# Mutating a nanobody against ApaG

The target was the bacterial protein ApaG: MHTTDSQPSARPDTPPDIEVIAVPTFLAQHSDVTQNRFVFAYSITLHNRGHEAARLLERHWIITHADGQTEVVRGPGVVGEQPLLEPGASYTYSSGAVIPTPVGTMHGDYLFVRANGERFTVPIPSFTLSIPRVLH

The starting nanobody, numbered sequentially along its chain: QVKLEESGGGLVQAGGSLRLSCAASGRASGIIHMGWFRQTPGKERELVAAIFLLLDTTHYADSVKGRFTISRDNAKSTVYLQMNSLKPEDTAVYYCAAQEDVLKPYYWGPGTQVTVSS

In silico complex, binder last:
Amino acid sequence: MHTTDSQPSARPDTPPDIEVIAVPTFLAQHSDVTQNRFVFAYSITLHNRGHEAARLLERHWIITHADGQTEVVRGPGVVGEQPLLEPGASYTYSSGAVIPTPVGTMHGDYLFVRANGERFTVPIPSFTLSIPRVLH
Amino acid sequence: QVKLEESGGGLVQAGGSLRLSCAASGRASGIIHMGWFRQTPGKERELVAAIFLLLDTTHYADSVKGRFTISRDNAKSTVYLQMNSLKPEDTAVYYCAAQEDVLKPYYWGPGTQVTVSS
Repeated sequence: MHTTDSQPSARPDTPPDIEVIAVPTFLAQHSDVTQNRFVFAYSITLHNRGHEAARLLERHWIITHADGQTEVVRGPGVVGEQPLLEPGASYTYSSGAVIPTPVGTMHGDYLFVRANGERFTVPIPSFTLSIPRVLH
Repeated sequence: QVKLEESGGGLVQAGGSLRLSCAASGRASGIIHMGWFRQTPGKERELVAAIFLLLDTTHYADSVKGRFTISRDNAKSTVYLQMNSLKPEDTAVYYCAAQEDVLKPYYWGPGTQVTVSS
């Protein structure tokens, strides 16, 4: 008797398994406006709300400068790690971006894998990189 | 344009200590991340410890927490790895790594051997 697998849908309206929160900060002390060098830190928190562990494999960033130019980054892991997120676990890391304009945006996704080899992507909500209120 | 040089590796008895150093030269002032990875034959490199230089936040692999400490020299682009309570399983080639920003690949040092005898 194996009827336990007949659950219709686990949670059709549930939030994504992995929540992504990004918090950017302008680093004036590391920037040089005269050289069009604007340095931002960003803190990313990944929280596994799912019931299965998942390992972060790759990052994908799309960075748009205020002049409309875009840069795309793909690479393994984050800050040199491919963390395994157990159910309920959170992982926070910080990194930096240097852009040539005082304003820009970042968005993208992470590629994850479960123990069974299933791969899935988790979107990174768009966030703004902006200097404080200084008009030019 | 960034060159990394490790030092401080060697042979040590289990329970002992070593201190690794990594000096970055060239255009090193733009580096935002530095850290240490290690590799044993037949395995992929794994992170040991890393530091985000702009905020001084640190990260450690679970296998080394409480035993290893990453630090840096504020006056130079130099990071250190203090390794205490060493175990035979810490035996590996240790590589220094650095990154200029999220858009750039890592720079890697040539590596230094650490051997922990039982």

All structures were models, and each mutation's effect on binding was computed rather than measured.

## 1. G30L and T57I

The first design paired G30L with T57I and was expected to help binding. In CDR1, Gly30 had only grazed ApaG's Arg37, whereas leucine reached the target's Val39, a plausible hydrophobic gain. Position 57 in CDR2 stayed at the fringe, near ApaG's Ser94. Although the binder's His33 and Val102 each lost a contact, both mutations were carried forward.

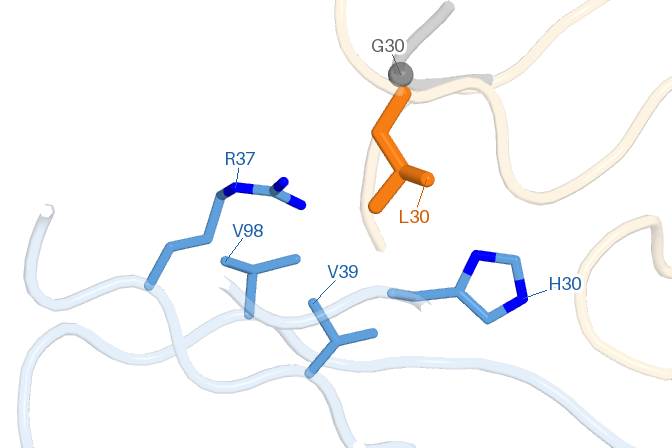
G30L near ApaG's Arg37 and Val39, with the old residue gray, the new one orange and the target blue. Dashes in these pictures mark polar contacts in a single prediction; the description keeps to bonds found in a majority of the models.

## 2. L54T and I57L

Together, L54T and I57L were expected to hurt badly. The parent's Leu54, in CDR2, lay against ApaG's Leu27 and His30 and hydrogen-bonded to that histidine through its backbone. Smaller, more polar threonine may have covered this patch poorly, but the model gave no reliable binding arrangement to inspect.

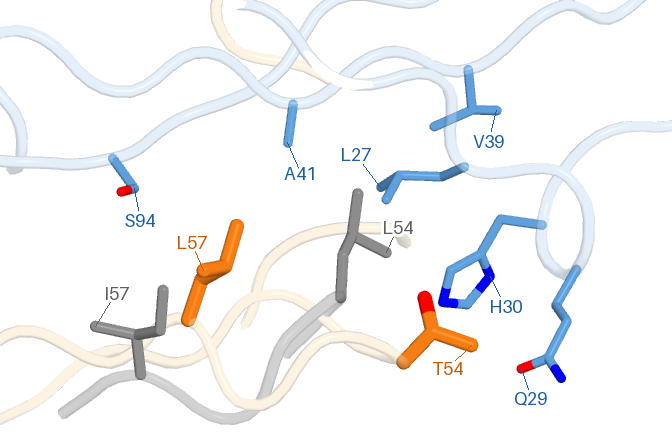
L54T and I57L with ApaG's Leu27, His30 and Ser94.

## 3. L54F and V102Y

With L54F and V102Y, predicted binding fell. Phe54 added ApaG's Val39 to its neighbors, while the binder's Leu30 lost it. In CDR3, Tyr102 spread across the target's Tyr42, Trp61, Ile63 and Met106, among others, but gave up valine's backbone hydrogen bond to Gly96. Broader contact did not mean a better fit, and the parent stayed.

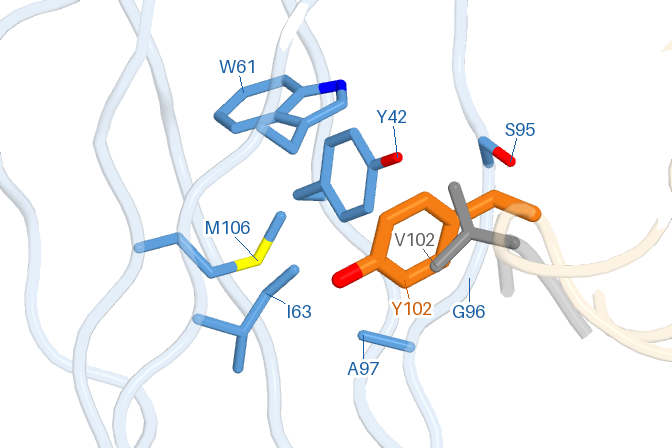
V102Y among ApaG's Tyr42, Trp61, Ile63 and Gly96.

## 4. L55V

On its own, L55V was expected to do considerable harm. Leu55 in CDR2 had only brushed ApaG's Leu27 and Ala41, and valine made no consistent contact. The binder's Val102 also lost its packing against the target's Gly96. These small losses hardly explain the drop; perhaps a β-branched residue suited the loop's shape poorly.

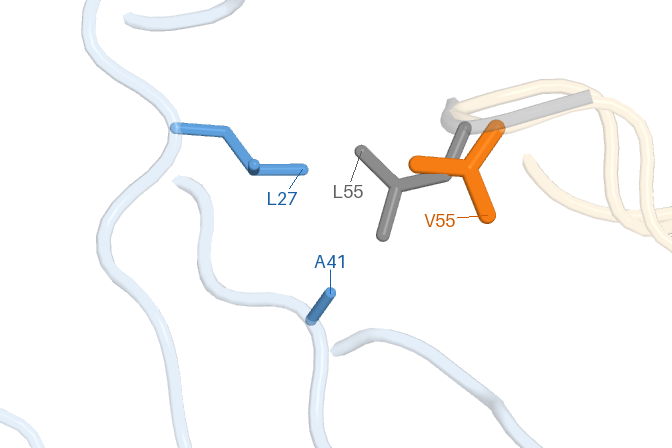
L55V beside ApaG's Leu27 and Ala41.

## 5. H59R and L103P

The combination of H59R and L103P improved predicted binding. The binder's His59, in CDR2, had hydrogen-bonded to ApaG's Glu81 and touched Tyr91. Arginine, longer and reliably positive, formed a salt bridge with Glu81 and a hydrogen bond to the backbone of Val79 in the same target loop. In CDR3, Pro103 kept leucine's neighbors, ApaG's Ile63, Glu71 and Val73. This design became the parent.

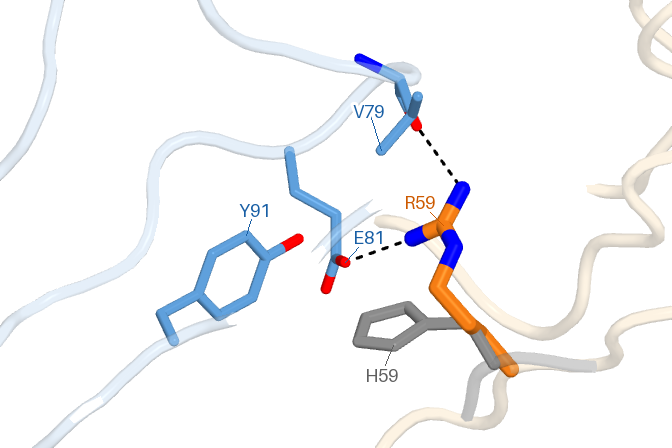
H59R with ApaG's Val79, Glu81 and Tyr91.

## 6. P103L

Restoring leucine with P103L was expected to help further. It met the same three target residues as proline, so its own contacts do not explain the gain, though the binder's Tyr106 now rested against ApaG's Gly80. The mutation was kept. The new parent differed from design 1 only by H59R, which showed that the arginine was itself a predicted improvement.

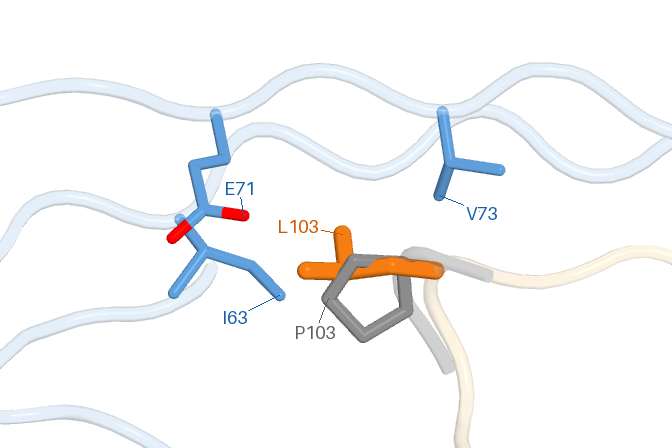
P103L against ApaG's Ile63, Glu71 and Val73.

## 7. I32M, V102I and L103H

I32M, V102I and L103H left predicted binding about where it was. Met32 in CDR1 extended isoleucine's contact with ApaG's Gly96 to Ala97. Ile102 shifted from the target's Tyr42, Trp61 and Ala97 to Ile63 and Val73, losing the backbone bond to Gly96. His103 gave up Ile63 but hydrogen-bonded to Glu71. Gains and losses may have cancelled, and none of the three was adopted.

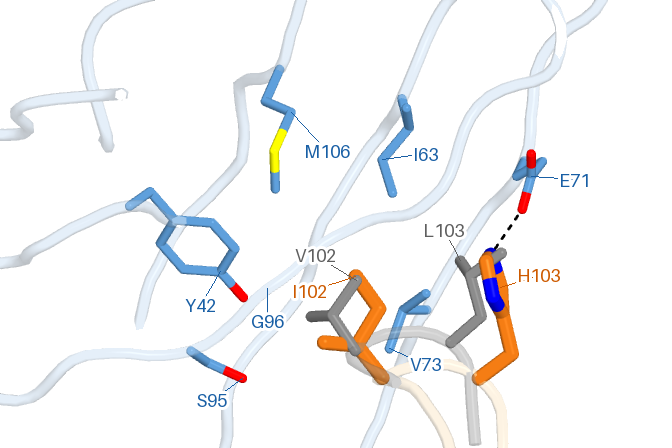
V102I and L103H near ApaG's Ile63, Glu71, Val73 and Gly96.

## 8. R59K and D101S

Binding was expected to suffer from R59K and D101S. Lysine preserved the salt bridge to ApaG's Glu81 and hydrogen-bonded to Tyr91, but lost both of arginine's contacts with Val79. In CDR3, Ser101 gave up aspartate's faint touch on the target's Gly96 and Val98. Arginine's broad guanidinium group may offer more here than charge alone, although either mutation could have been responsible.

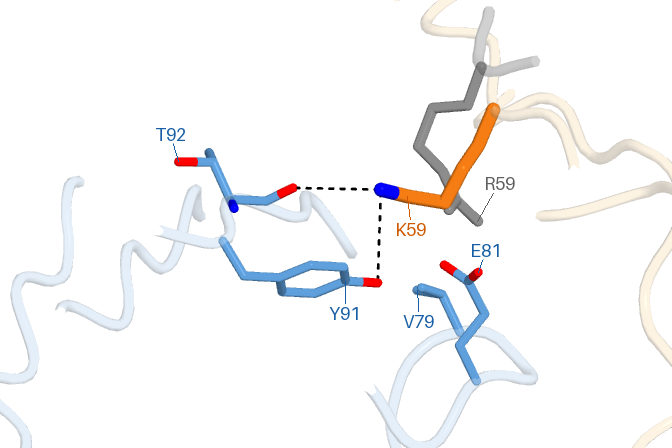
R59K with ApaG's Val79, Glu81 and Tyr91.

## 9. F52Y

F52Y added a single hydroxyl and was expected to hurt severely. Phe52 in CDR2 sat on ApaG's Ala41, Ser94, Ser95 and Gly96, small strand residues that let a flat ring come close. The tyrosine variant could not be placed with confidence. Its hydroxyl may have lacked room or a hydrogen-bonding partner.

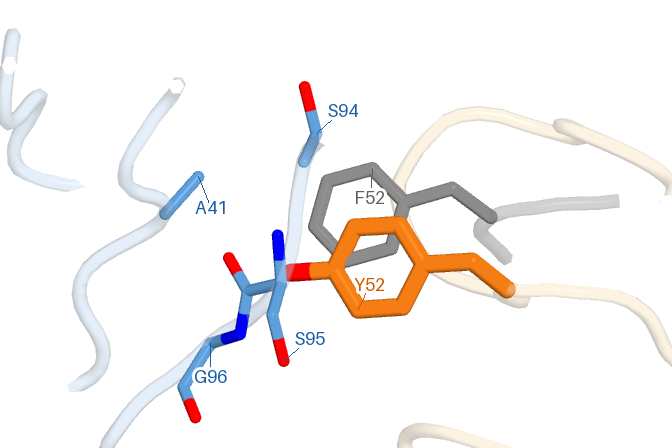
F52Y over ApaG's Ala41, Ser94, Ser95 and Gly96.

## 10. L30Q, L54R and I57M

A steep predicted loss followed L30Q, L54R and I57M, and the modelled complex was too uncertain to interpret. In the parent, Leu30 and Ile57 made only glancing contacts, while Leu54 was seated against ApaG's Leu27 and His30. That made the charge at position 54 the likeliest cause, though this design could not separate the three.

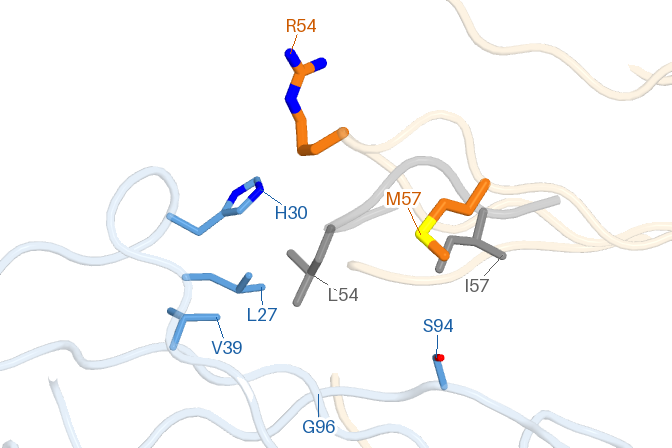
L54R and I57M laid onto the parent's pose, near ApaG's Leu27, His30 and Ser94.

## 11. H33Y and V102Y

H33Y with V102Y was expected to weaken binding. In CDR1, Tyr33 traded histidine's hydrogen bond with ApaG's Ser95 for one with the Ser94 backbone. Tyr102 again lacked the backbone bond to the target's Gly96, and the binder's Arg59 switched its hydrogen bonding from Val79 to Tyr91 and Thr92. The larger rings may have shifted the fit. Losing the Gly96 bond was probably not the whole story, since design 7 had lost it without a net cost.

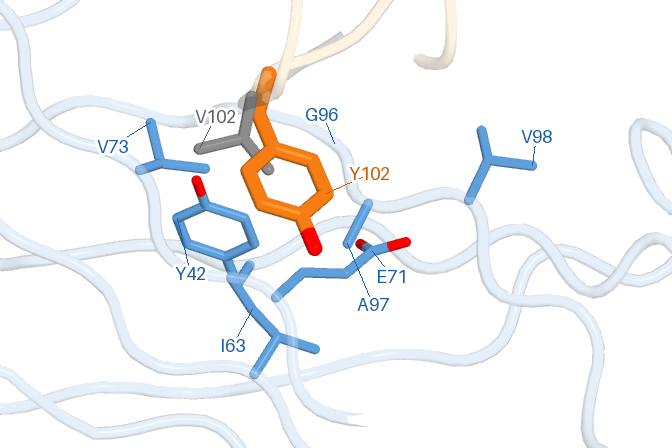
V102Y near ApaG's Ile63, Val73, Gly96 and Ala97.

## 12. L30E and H33Q

Predicted binding dropped sharply with L30E and H33Q. Glu30 only skimmed ApaG's Arg37 and formed no salt bridge, despite the opposite charges. Gln33 bonded to the target's Ser94 backbone but lost histidine's packing with Val79 and Ser95, along with the Ser95 hydrogen bond. A flexible amide may have been a poor substitute for the compact ring.

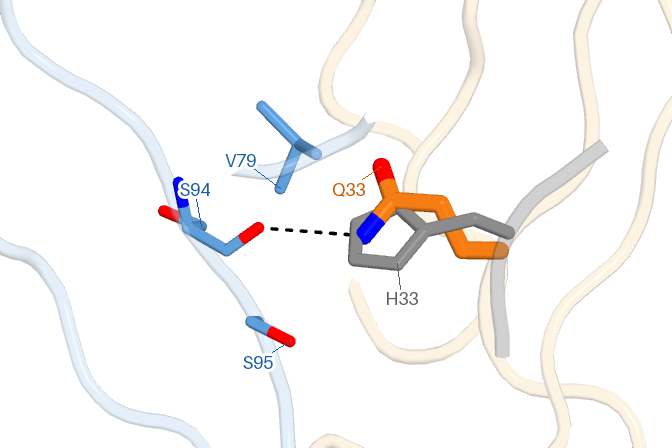
H33Q with ApaG's Val79, Ser94 and Ser95.

## 13. Y106F

Y106F was expected to make little difference. Phenylalanine at this CDR3 position lay against ApaG's Val79 and Gly80 just as tyrosine had, suggesting that the ring made the contact and the hydroxyl was dispensable. The parent kept its tyrosine.

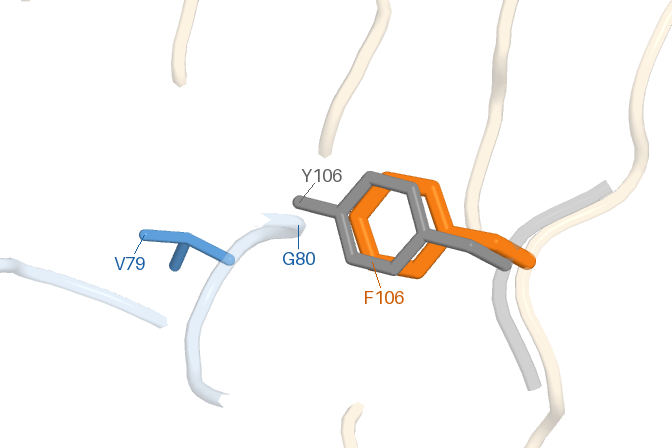
Y106F against ApaG's Val79 and Gly80.

## 14. L54R

Tried alone, L54R was expected to hurt greatly. As in design 10, no trustworthy complex emerged, so this mutation was enough to cause such a loss. The patch formed by ApaG's Leu27 and His30 probably favors a nonpolar partner over a long, charged one.

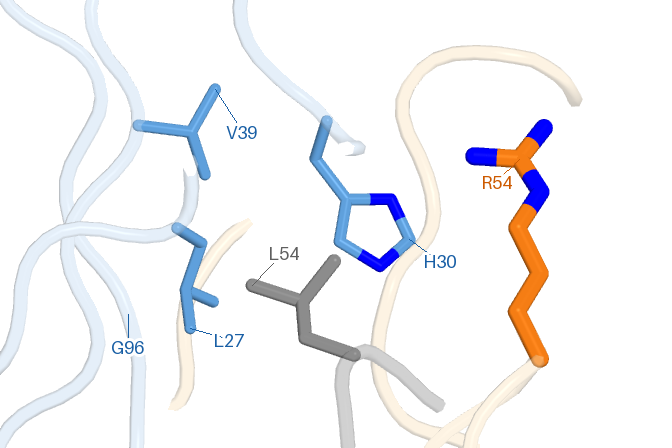
L54R laid onto the parent's pose, beside ApaG's Leu27, His30 and Val39.

## 15. L54T, L103V and Y106L

The trio of L54T, L103V and Y106L came out far below the parent in predicted binding. Thr54 still touched ApaG's Leu27 and His30 but lost the backbone hydrogen bond. Val103 kept leucine's neighbors, while Leu106 no longer held the target's Val79 and Gly80. The binder's His33 and Arg59 also lost their hydrogen bonds to ApaG's Ser95 and Val79, respectively. Trimming three side chains may have loosened several parts of the interface at once.

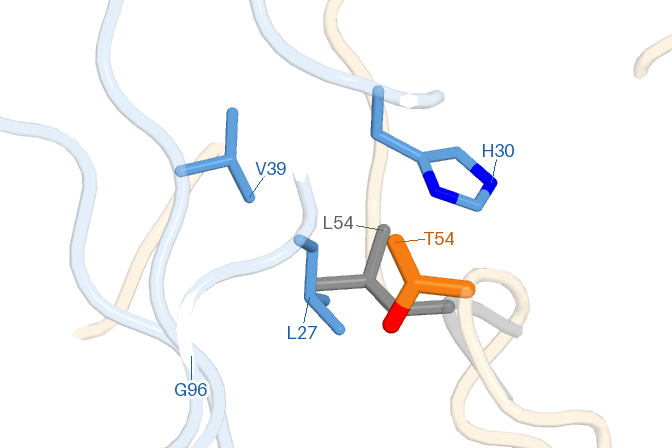
L54T near ApaG's Leu27, His30 and Val39.

## 16. L30R and Y106D

L30R and Y106D were expected to be very damaging. Arg30 brought a positive charge close to ApaG's Arg37, where repulsion was likely. Asp106 lost the tyrosine's contact with the target's Val79 and Gly80, which offer a carboxylate little. Either could account for the loss.

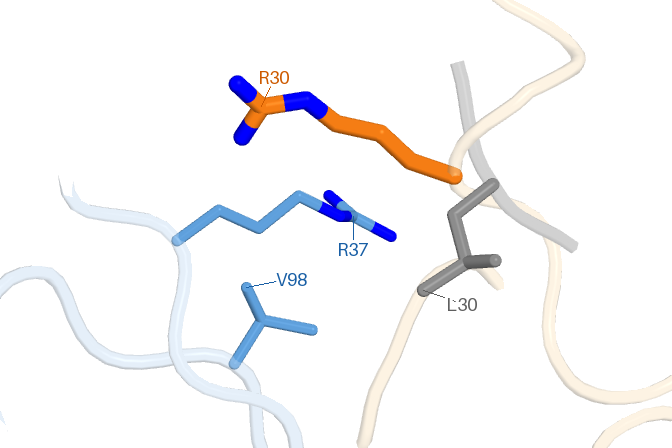
L30R with ApaG's Arg37 and Val98.

## 17. L30F, L103E and Y106F

L30F, L103E and Y106F together were expected to help, and all three were kept. Phe30 settled against ApaG's Val98, which leucine had only grazed. Glu103 left the target's Ile63, Glu71 and Val73 for a different site, forming a salt bridge with ApaG's own Arg59 and hydrogen bonds with Tyr42, Trp61 and Tyr93. That ring of donors beside a positive charge suits a carboxylate well.

Phe106 kept its contacts, and the binder's Asp101 gained a hydrogen bond to the backbone of ApaG's Val98. Because Y106F alone had been neutral, the gain probably came from L30F, L103E or both.

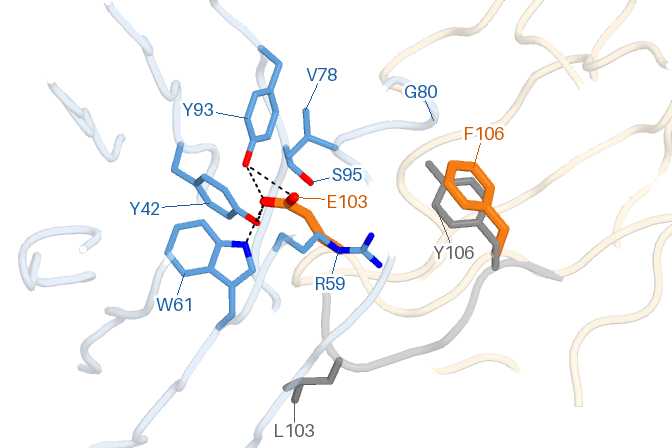
L103E and Y106F with ApaG's Tyr42, Arg59, Trp61, Gly80 and Tyr93, the old binder laid onto the new pose.

## What ApaG wants from a binder

Design 17 was the best overall, with a confidently modelled interface and far better predicted binding than the start. It carried G30F, T57I, H59R, L103E and Y106F.

Its sequence was: QVKLEESGGGLVQAGGSLRLSCAASGRASFIIHMGWFRQTPGKERELVAAIFLLLDITRYADSVKGRFTISRDNAKSTVYLQMNSLKPEDTAVYYCAAQEDVEKPFYWGPGTQVTVSS

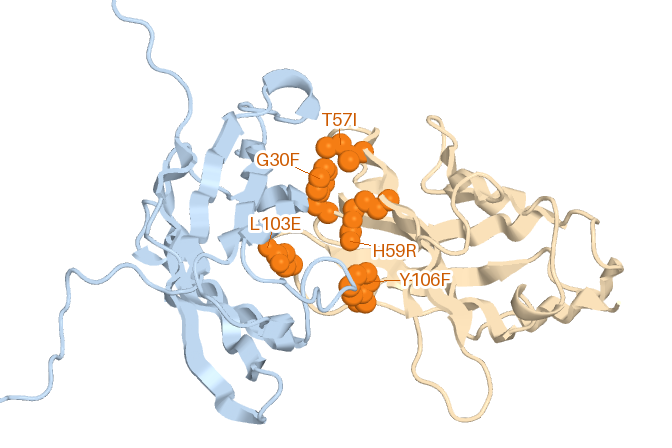
The final complex, with ApaG pale blue, the nanobody pale orange and side chains that differ from the start as orange spheres.

The predictions favored a nonpolar core in the binder's CDR2: Phe52 over ApaG's Ser94–Gly96 strand, Leu54 against its Leu27 and His30, and leucine retained at 55. Nearby, the best designs kept His33 beside the target's Ser94 and Ser95, and a compact Val102 whose backbone bonded to Gly96. They also had a hydrophobic residue at binder position 30 and an aromatic ring at 106, the latter against ApaG's Val79 and Gly80.

Charge was favored where it met both an opposite charge and further hydrogen-bonding partners. The binder's Arg59 engaged ApaG's Glu81 and the Val79 backbone, while its Glu103 reached ApaG's Arg59 and the surrounding aromatic donors, though that mutation was never tested alone.

The clearest things to avoid, each predicted to be costly by itself, were tyrosine at 52, arginine at 54 and valine at 55. On evidence from combined mutations only, the predictions also disfavored threonine at 54, polar or charged residues at 30, replacing His33, tyrosine at 102 and losing the ring at 106.